# Mutating a nanobody against YoeB

The starting design is a 124-residue nanobody set against the putative mRNA interferase YoeB from Herbaspirillum, with all three CDR loops and part of its framework in contact.

Target sequence: MKLLMTPMAQEDFAFWRRQDGELARRIARLLRRLRDGDSLPAQQVSALPLRLQGLSSVRLNAEHRLVFERLRGRIVVHQCRFHY

Starting nanobody: QVQLQESGGGLVQAGGSLRLSCAASGRTFSIRKIGWFRQAPGKEREFVATVFAFFDLTVYADFVKGRFTLSRDNAKNMVYLQMNSLKPEDTAVYYCGALVPVSRNGKPGLDDYWGQGTQVTVSS

Modelled complex:
């Protein structure tokens, strides 16, 4: 499965690599799981309240989420910082 | 801060074609993905086709089956949906929708923006 990161997602991940290595490592593991097609624990995944279909979020901590969507053979990661 | 305006809807016989246009204005450089959704009476709005701003990736709903083609003209900030081989089941209001980063309390987030819609009616 191909994993694509938007420019904002790339900036967010770079931010975490600089500011919180533990969180950056958790994000890296999550990205590998998504790319490999592994299921995520349902309690960690929420559908976004937006009207756009297919967007999901994974809780990273109280303040931050990783937002992604699944497409045919692809995962698109939109951001991995802040809460909307 | 993004406005979307659809046009090109109308009445057409089954088997016919229509081309929908979506004019984007405002902070169009911030759009992450943009595309078409539709809503028939009594049904939920459903995905038709989208294109991502930063990838050469266009995605279609399964029911399209090659009948519709999404294209865009970035110089004009236009997105088009060419609809061929139209069926009565395609009758709906077609909306242009865009995923846009926003600022909430000084923090980045995502939101969606929608046009007012354009009616497509396919008669048998």
């Amino acid at each position: 499965m191909k994993l694509l990161m938007t420019p904002m997602a790339q900036e967010d991940f770079a931010f975490w690599r600089r500011q919180d290595g533990e969180l950056a490592r958790r994000i890296a593991r999550l990205l590998r799981r998504l790319r490999d097609g592994d299921s995520l624990p349902a309690q960690q995944v929420s559908a976004l309240p937006l009207r756009l279909q297919g967007l999901s979020s994974v809780r990273l901590n109280a303040e931050h989420r990783l937002v992604f969507e699944r497409l045919r053979g692809r995962i698109v990661v939109h951001q991995c910082r802040f809460h909307y | 801060q993004v406005q979307l305006q659809e046009s090109g809807g109308g009445l057409v016989q089954a088997g016919g074609s229509l081309r929908l246009s979506c004019a984007a204005s405002g902070r169009t450089f911030s759009i992450r993905k943009i595309g078409w959704f539709r809503q028939a009476p009594g049904k939920e709005r459903e995905f038709v086709a989208t294109v991502f701003a930063f990838f050469d990736l266009t995605v279609y709903a399964d029911f399209v089956k090659g009948r519709f083609t999404l294209s865009r003209d970035n110089a004009k900030n236009m997105v088009y949906l060419q609809m061929n081989s139209l069926k009565p089941e395609d009758t709906a209001v077609y909306y242009c929708g865009a995923l846009v980063p926003v600022s909430r309390n000084g923090k980045p987030g995502l939101d969606d923006y929608w046009g007012q819609g354009t009616q497509v009616t396919v008669s048998s």

Residues are numbered sequentially along each chain, without an antibody numbering scheme. CDR1 touches target M8, L52, E69 and H78. CDR2 lies across the target's strands, near L4, L71 and V76. CDR3 reaches the target loops around L52 and F82, while the framework also meets L52. All structures and outcomes here are model predictions, untested by experiment.

Every mutation is in the nanobody, and each candidate is built on and compared with the best design so far.

## 1. K107L

What happens when CDR3's K107, which rests against target F82, becomes leucine?

Predicted affinity is essentially unchanged, and the starting design stays. Leucine also touches F82, suggesting that either hydrocarbon chain can supply this contact.

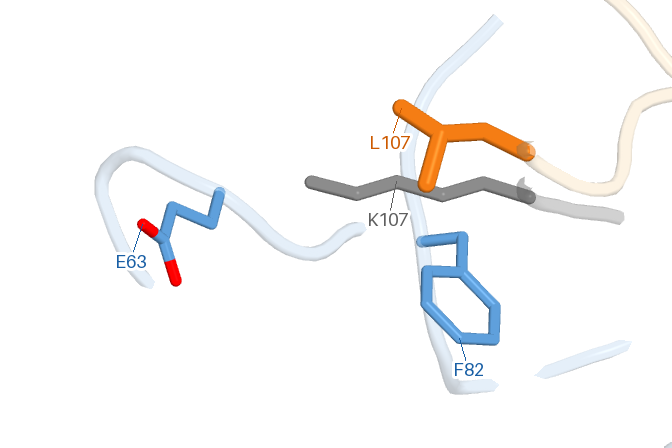
K107L beside target E63 and F82, with the old side chain gray, the new one orange and target residues blue. Each close-up shows one of several predicted models, with close polar atoms joined by dashes; some don't hold up in repeat predictions, and the text doesn't count them.

## 2. K33Q

In CDR1, K33 touches target L52 and forms a salt bridge with target E69. Can glutamine take its place?

The candidate ranks lower and is dropped. Its position on the target is uncertain, so no new contacts can be described. Neutral glutamine cannot form a salt bridge, which may explain the loss.

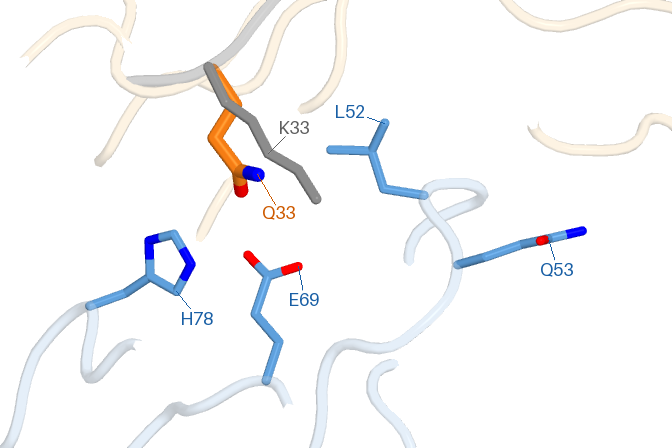
K33Q, overlaid on the earlier design's pose, near target L52, Q53, E69 and H78.

## 3. D112I

CDR3's D112 touches target L50 and hydrogen-bonds to the backbone of target R51 and L52. How does isoleucine compare?

Predicted affinity rises, and D112I is carried forward. Isoleucine gives up the hydrogen bonds but packs against target L52, and binder R45 no longer sits close to the like-charged target R51. Either the nonpolar contact or reduced repulsion could contribute.

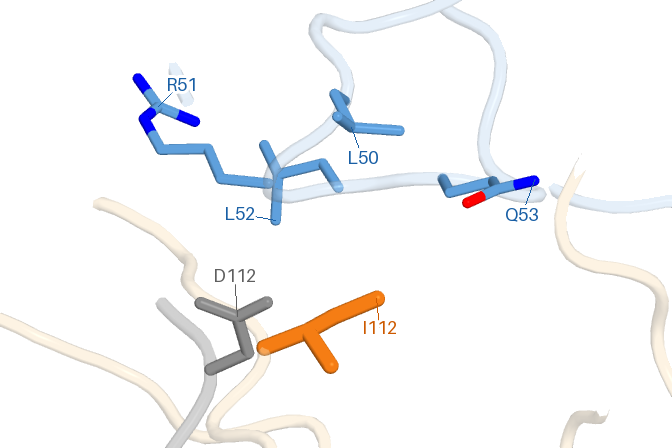
D112I beside target L50, R51, L52 and Q53.

## 4. R32W+P108T

R32 in CDR1 touches target M8 and hydrogen-bonds to the target's H78 backbone, while P108 in CDR3 lies against target F82. What do tryptophan and threonine do together?

The pair is expected to reduce affinity, and neither is kept. W32 meets target T6 and M8 without the hydrogen bond. T108 leaves F82 for M8 and makes a backbone hydrogen bond to target Q79. Binder L99 and L110 also lose packing, but the effects of the two mutations cannot be separated.

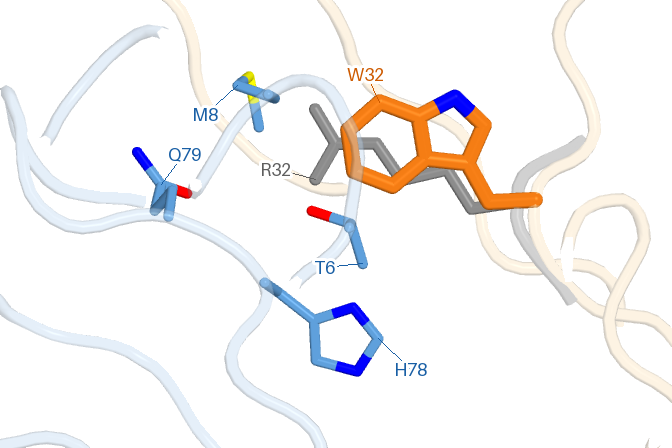
R32W beside target T6, M8, H78 and Q79.

## 5. R104Q

CDR3's R104 sits close to another positive charge, target R51. What follows from making it a neutral glutamine?

Predicted affinity falls, so arginine stays. Q104 makes no lasting target contact, and binder L110 loses touch with target Q79. Removing a repulsion would ordinarily help, and the contacts offer no clear explanation.

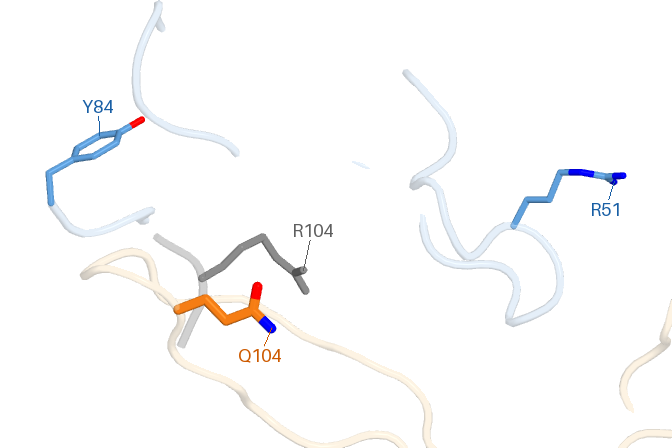
R104Q with target R51 and Y84.

## 6. F52L

The nanobody's F52, in CDR2, covers target L71 and V76. How does the smaller leucine fare?

It ranks lower and is set aside. Leucine reaches the same two residues, but binder R32 and L99 lose their contacts with target H78. The aromatic ring may help seat the neighboring loops.

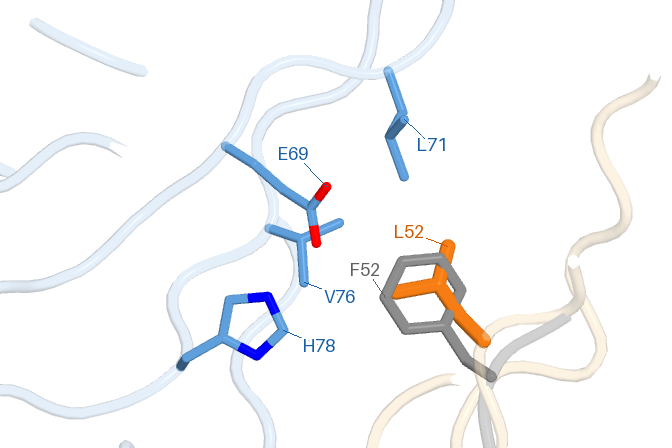
F52L beside target E69, L71, V76 and H78.

## 7. L99D

L99 in CDR3 lies against target L55 and H78. What does aspartate do there?

Predicted affinity falls sharply, and leucine stays. The model cannot place this candidate reliably. Burying a charge against a largely nonpolar patch probably carries a heavy cost in lost hydration.

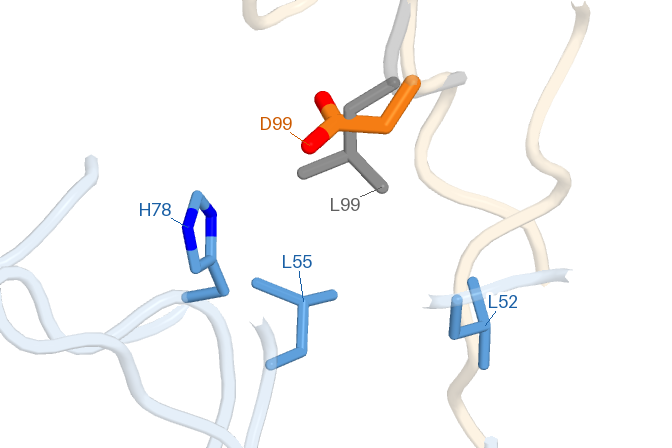
L99D, overlaid on the earlier design's pose, near target L52, L55 and H78.

## 8. K107Y

In the best design so far, K107 forms a salt bridge with target E63. How does tyrosine compare?

The candidate ranks about the same and is not adopted. Tyrosine only grazes target H83. Elsewhere, contacts form with target Q53 and others fade at H78 and Q79, perhaps balancing out. The salt bridge appears dispensable.

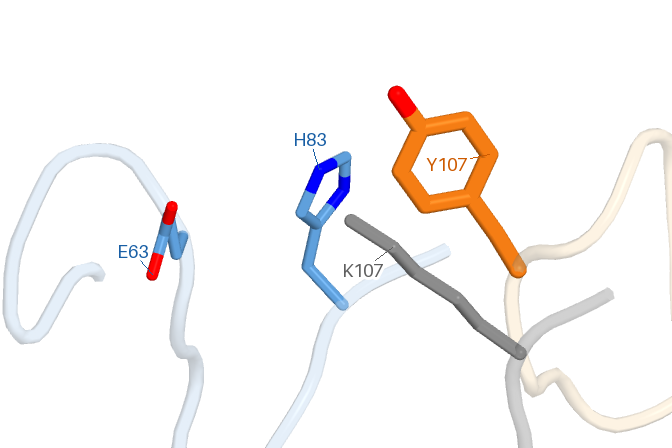
K107Y with target E63 and H83.

## 9. F52M

Can flexible methionine stand in for binder F52 against target L71 and V76?

The mutation is expected to reduce affinity and is dropped. No reliable binding arrangement emerges. As with leucine, the result suggests that this site prefers a flat, rigid ring to a side chain that is merely hydrophobic.

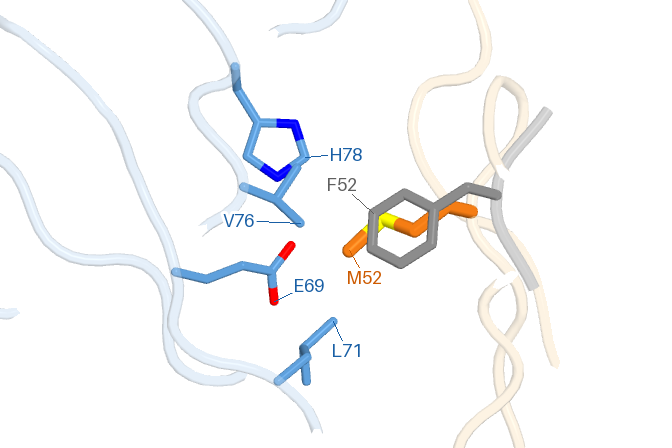
F52M with target E69, L71, V76 and H78.

## 10. R32H

Binder R32 still touches target M8 and hydrogen-bonds to the target's H78 backbone. What does histidine change?

This candidate ranks higher and becomes the best design so far. H32 packs against target T6, M8 and H78 and hydrogen-bonds to H78, while binder P101 also reaches M8. A compact polar ring seems to fit here, outweighing a lost salt bridge between binder D62 and target R72.

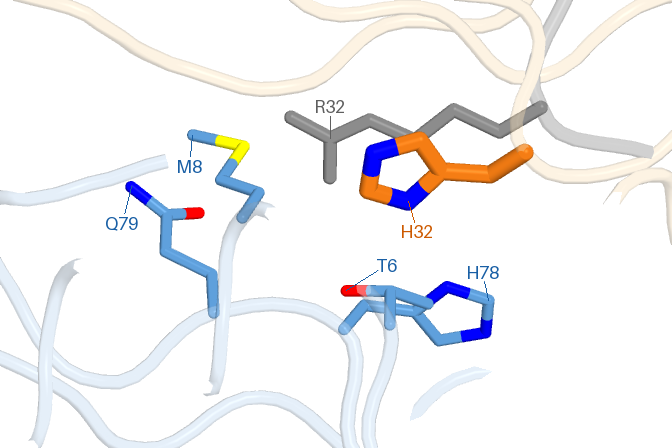
R32H beside target T6, M8, H78 and Q79.

## 11. F52Y

Binder F52 now touches target E69, L71, V76 and H78. What is the effect of adding a hydroxyl?

Tyrosine is expected to enhance affinity and joins the design. It keeps all four contacts and hydrogen-bonds to E69, against which binder K33 now also packs. The likely advantage is a polar partner for the carboxylate with no loss of aromatic packing.

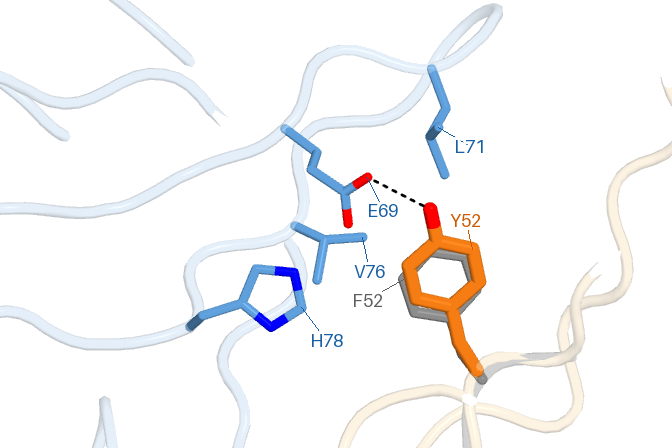
F52Y beside target E69, L71, V76 and H78.

## 12. I112D

Binder I112 rests against target R51 and L52. What happens if the original aspartate returns, now alongside H32 and Y52?

Predicted affinity rises, and aspartate is kept. It touches target L50 and L52 and restores the hydrogen bonds to the R51 and L52 backbone. Binder F37 and L99 also gain contact with target L52, although binder R45 again approaches target R51 and binder D111 loses its salt bridge to it. Since the opposite mutation helped earlier, the preference here probably depends on the rest of the interface.

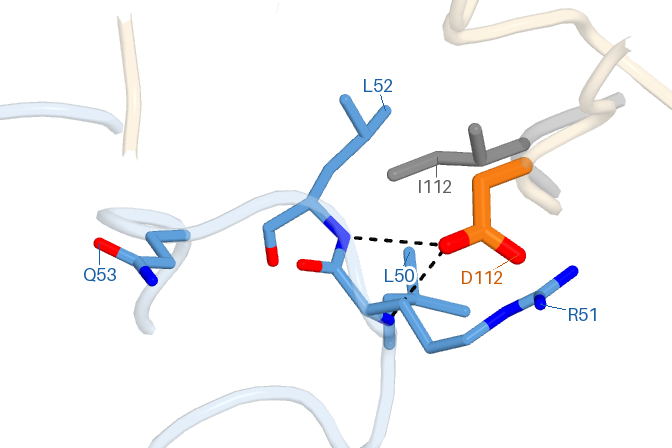
I112D beside target L50, R51, L52 and Q53.

## 13. F55Y

CDR2's F55 nestles among target L4, M5, T6 and V76. What does a hydroxyl do on this ring?

The candidate ranks far lower, so phenylalanine stays. Y55 hydrogen-bonds to the backbone of M5 and T6 but retains packing only with L4, and binder Y52 loses contact with target H78. Satisfying the hydroxyl may pull the ring from its nonpolar seat.

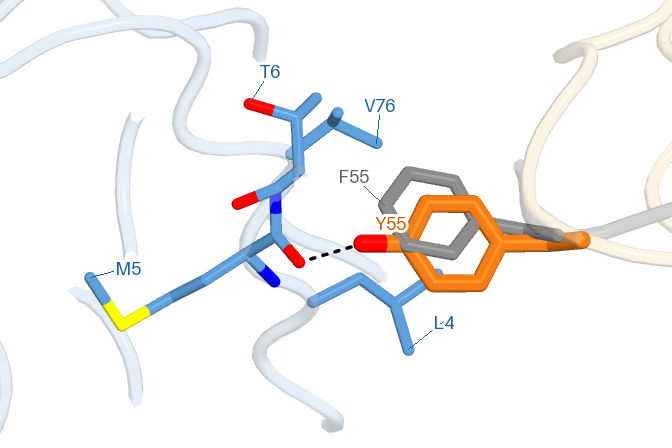
F55Y beside target L4, M5, T6 and V76.

## 14. F54W

Next door, binder F54 lies against target T6 and P7. How does the larger tryptophan fare?

A large fall in predicted affinity rules it out. W54 touches the same two residues, so the contacts do not explain the result. Its bulk may be hard to accommodate.

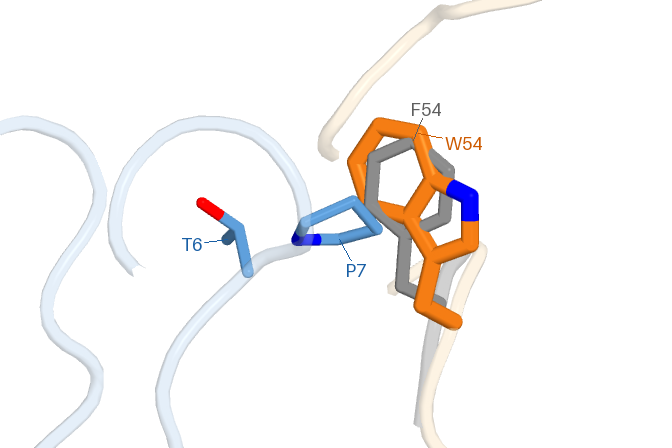
F54W beside target T6 and P7.

## 15. Y52R+F55Y

Binder Y52 hydrogen-bonds to target E69 and also touches L71, V76 and H78, while binder F55 covers target L4, M5, T6 and V76. What do arginine and tyrosine do in their places?

Together they rank far lower and are discarded. R52 forms a salt bridge with E69 and touches L71, and Y55 again hydrogen-bonds to the target backbone, but neither reaches V76. F55Y alone already caused a large predicted loss, so arginine's own effect is unclear.

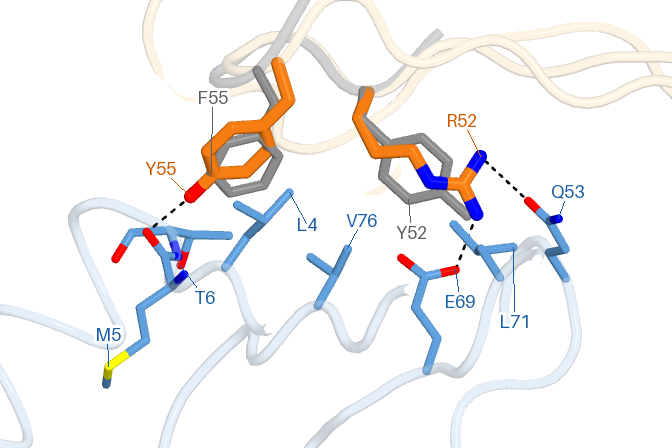
Y52R+F55Y with target L4, M5, T6, E69, L71 and V76.

## 16. V100A+G109T

In CDR3, V100 has no lasting target contact, and G109 only brushes target M8, Q79, H83 and Y84. What comes of alanine and threonine here?

The pair is expected to enhance affinity, and both are carried forward. T109 packs against H83 and Y84, while binder P108 gains target M8 and binder L110 gains target H78. Threonine may fill space that glycine left empty. A100 makes no steady contact but could alter the loop's shape, so neither mutation can take sole credit.

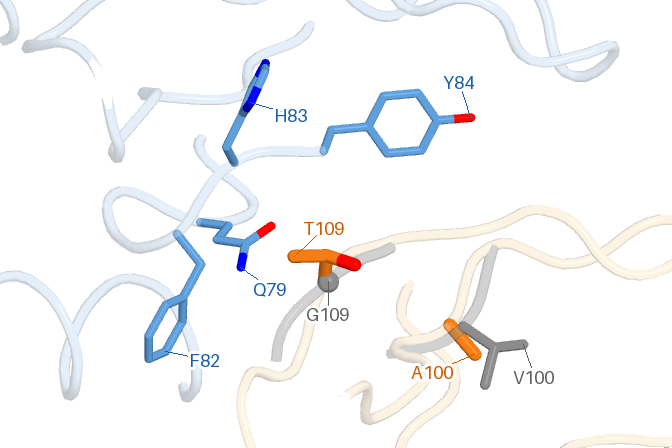
V100A+G109T with target Q79, F82, H83 and Y84.

## 17. L99V

Binder L99 now spans target L52, L55 and H78. How does the shorter valine compare?

Predicted affinity falls, and leucine is retained. Valine keeps L52 and L55 but misses H78, and binder P108 loses its contacts with target M8 and Q79. Despite some new contacts elsewhere, the patch seems to need leucine's reach.

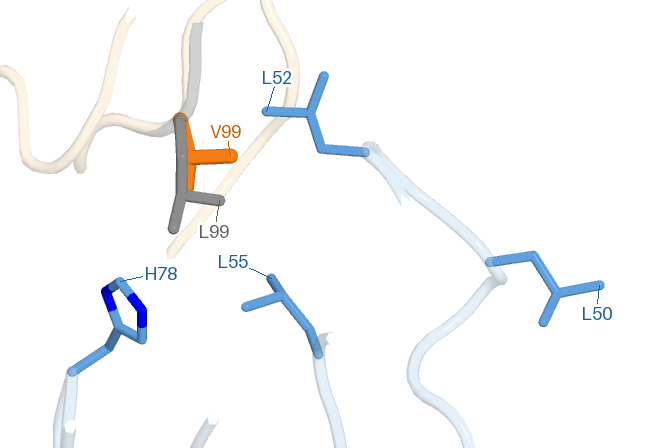
L99V with target L50, L52, L55 and H78.

## 18. D111V

CDR3's D111 makes only slight contact with target L50. What does nonpolar valine do there?

It ranks lower and is not kept. Valine likewise only skims L50, while binder T109 loses target H83 and binder K33 gains a hydrogen bond to the target's Q53 backbone. The cause is unclear, though valine may remain exposed without useful packing.

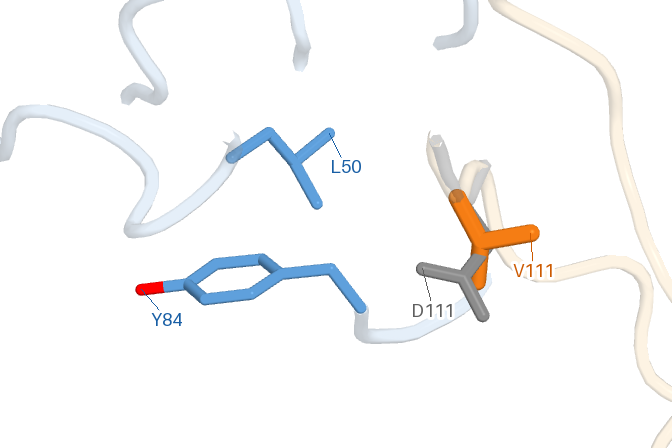
D111V with target L50 and Y84.

## The resulting design

The best design overall is candidate 16, which differs from the start by R32H+F52Y+V100A+G109T. It ranks far higher than the starting design, and its interface is predicted with confidence.

Final nanobody: QVQLQESGGGLVQAGGSLRLSCAASGRTFSIHKIGWFRQAPGKEREFVATVYAFFDLTVYADFVKGRFTLSRDNAKNMVYLQMNSLKPEDTAVYYCGALAPVSRNGKPTLDDYWGQGTQVTVSS

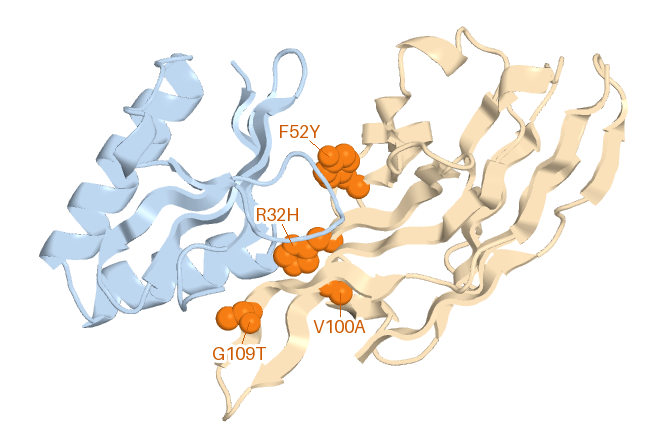
The whole final complex, with the target pale blue, the nanobody pale orange and side chains that differ from the start as orange spheres.

## What this target wants

Along the target's strands, the predictions favor closely fitted rings: phenylalanine at binder 54 against target T6 and P7, phenylalanine at 55 against target L4 and V76, and tyrosine at 52 covering target L71 and V76 while hydrogen-bonding to E69. They also favor lysine at binder 33 for a salt bridge with E69, and histidine at 32 between target M8 and H78.

In CDR3, they favor leucine at 99 across target L52, L55 and H78, and, in the final setting, aspartate at 112 against the target's R51 and L52 backbone. Threonine at 109, tried only with alanine at 100, adds packing on target H83 and Y84. Position 107 tolerates varied side chains.

The predictions argue against leucine or methionine at binder 52, tryptophan at 54, tyrosine at 55, and a negative charge or shorter side chain at 99. They also discourage the neutral replacements tried at 33, 104 and 111. In these models, an added hydrogen bond tends to pay when the packing around it survives.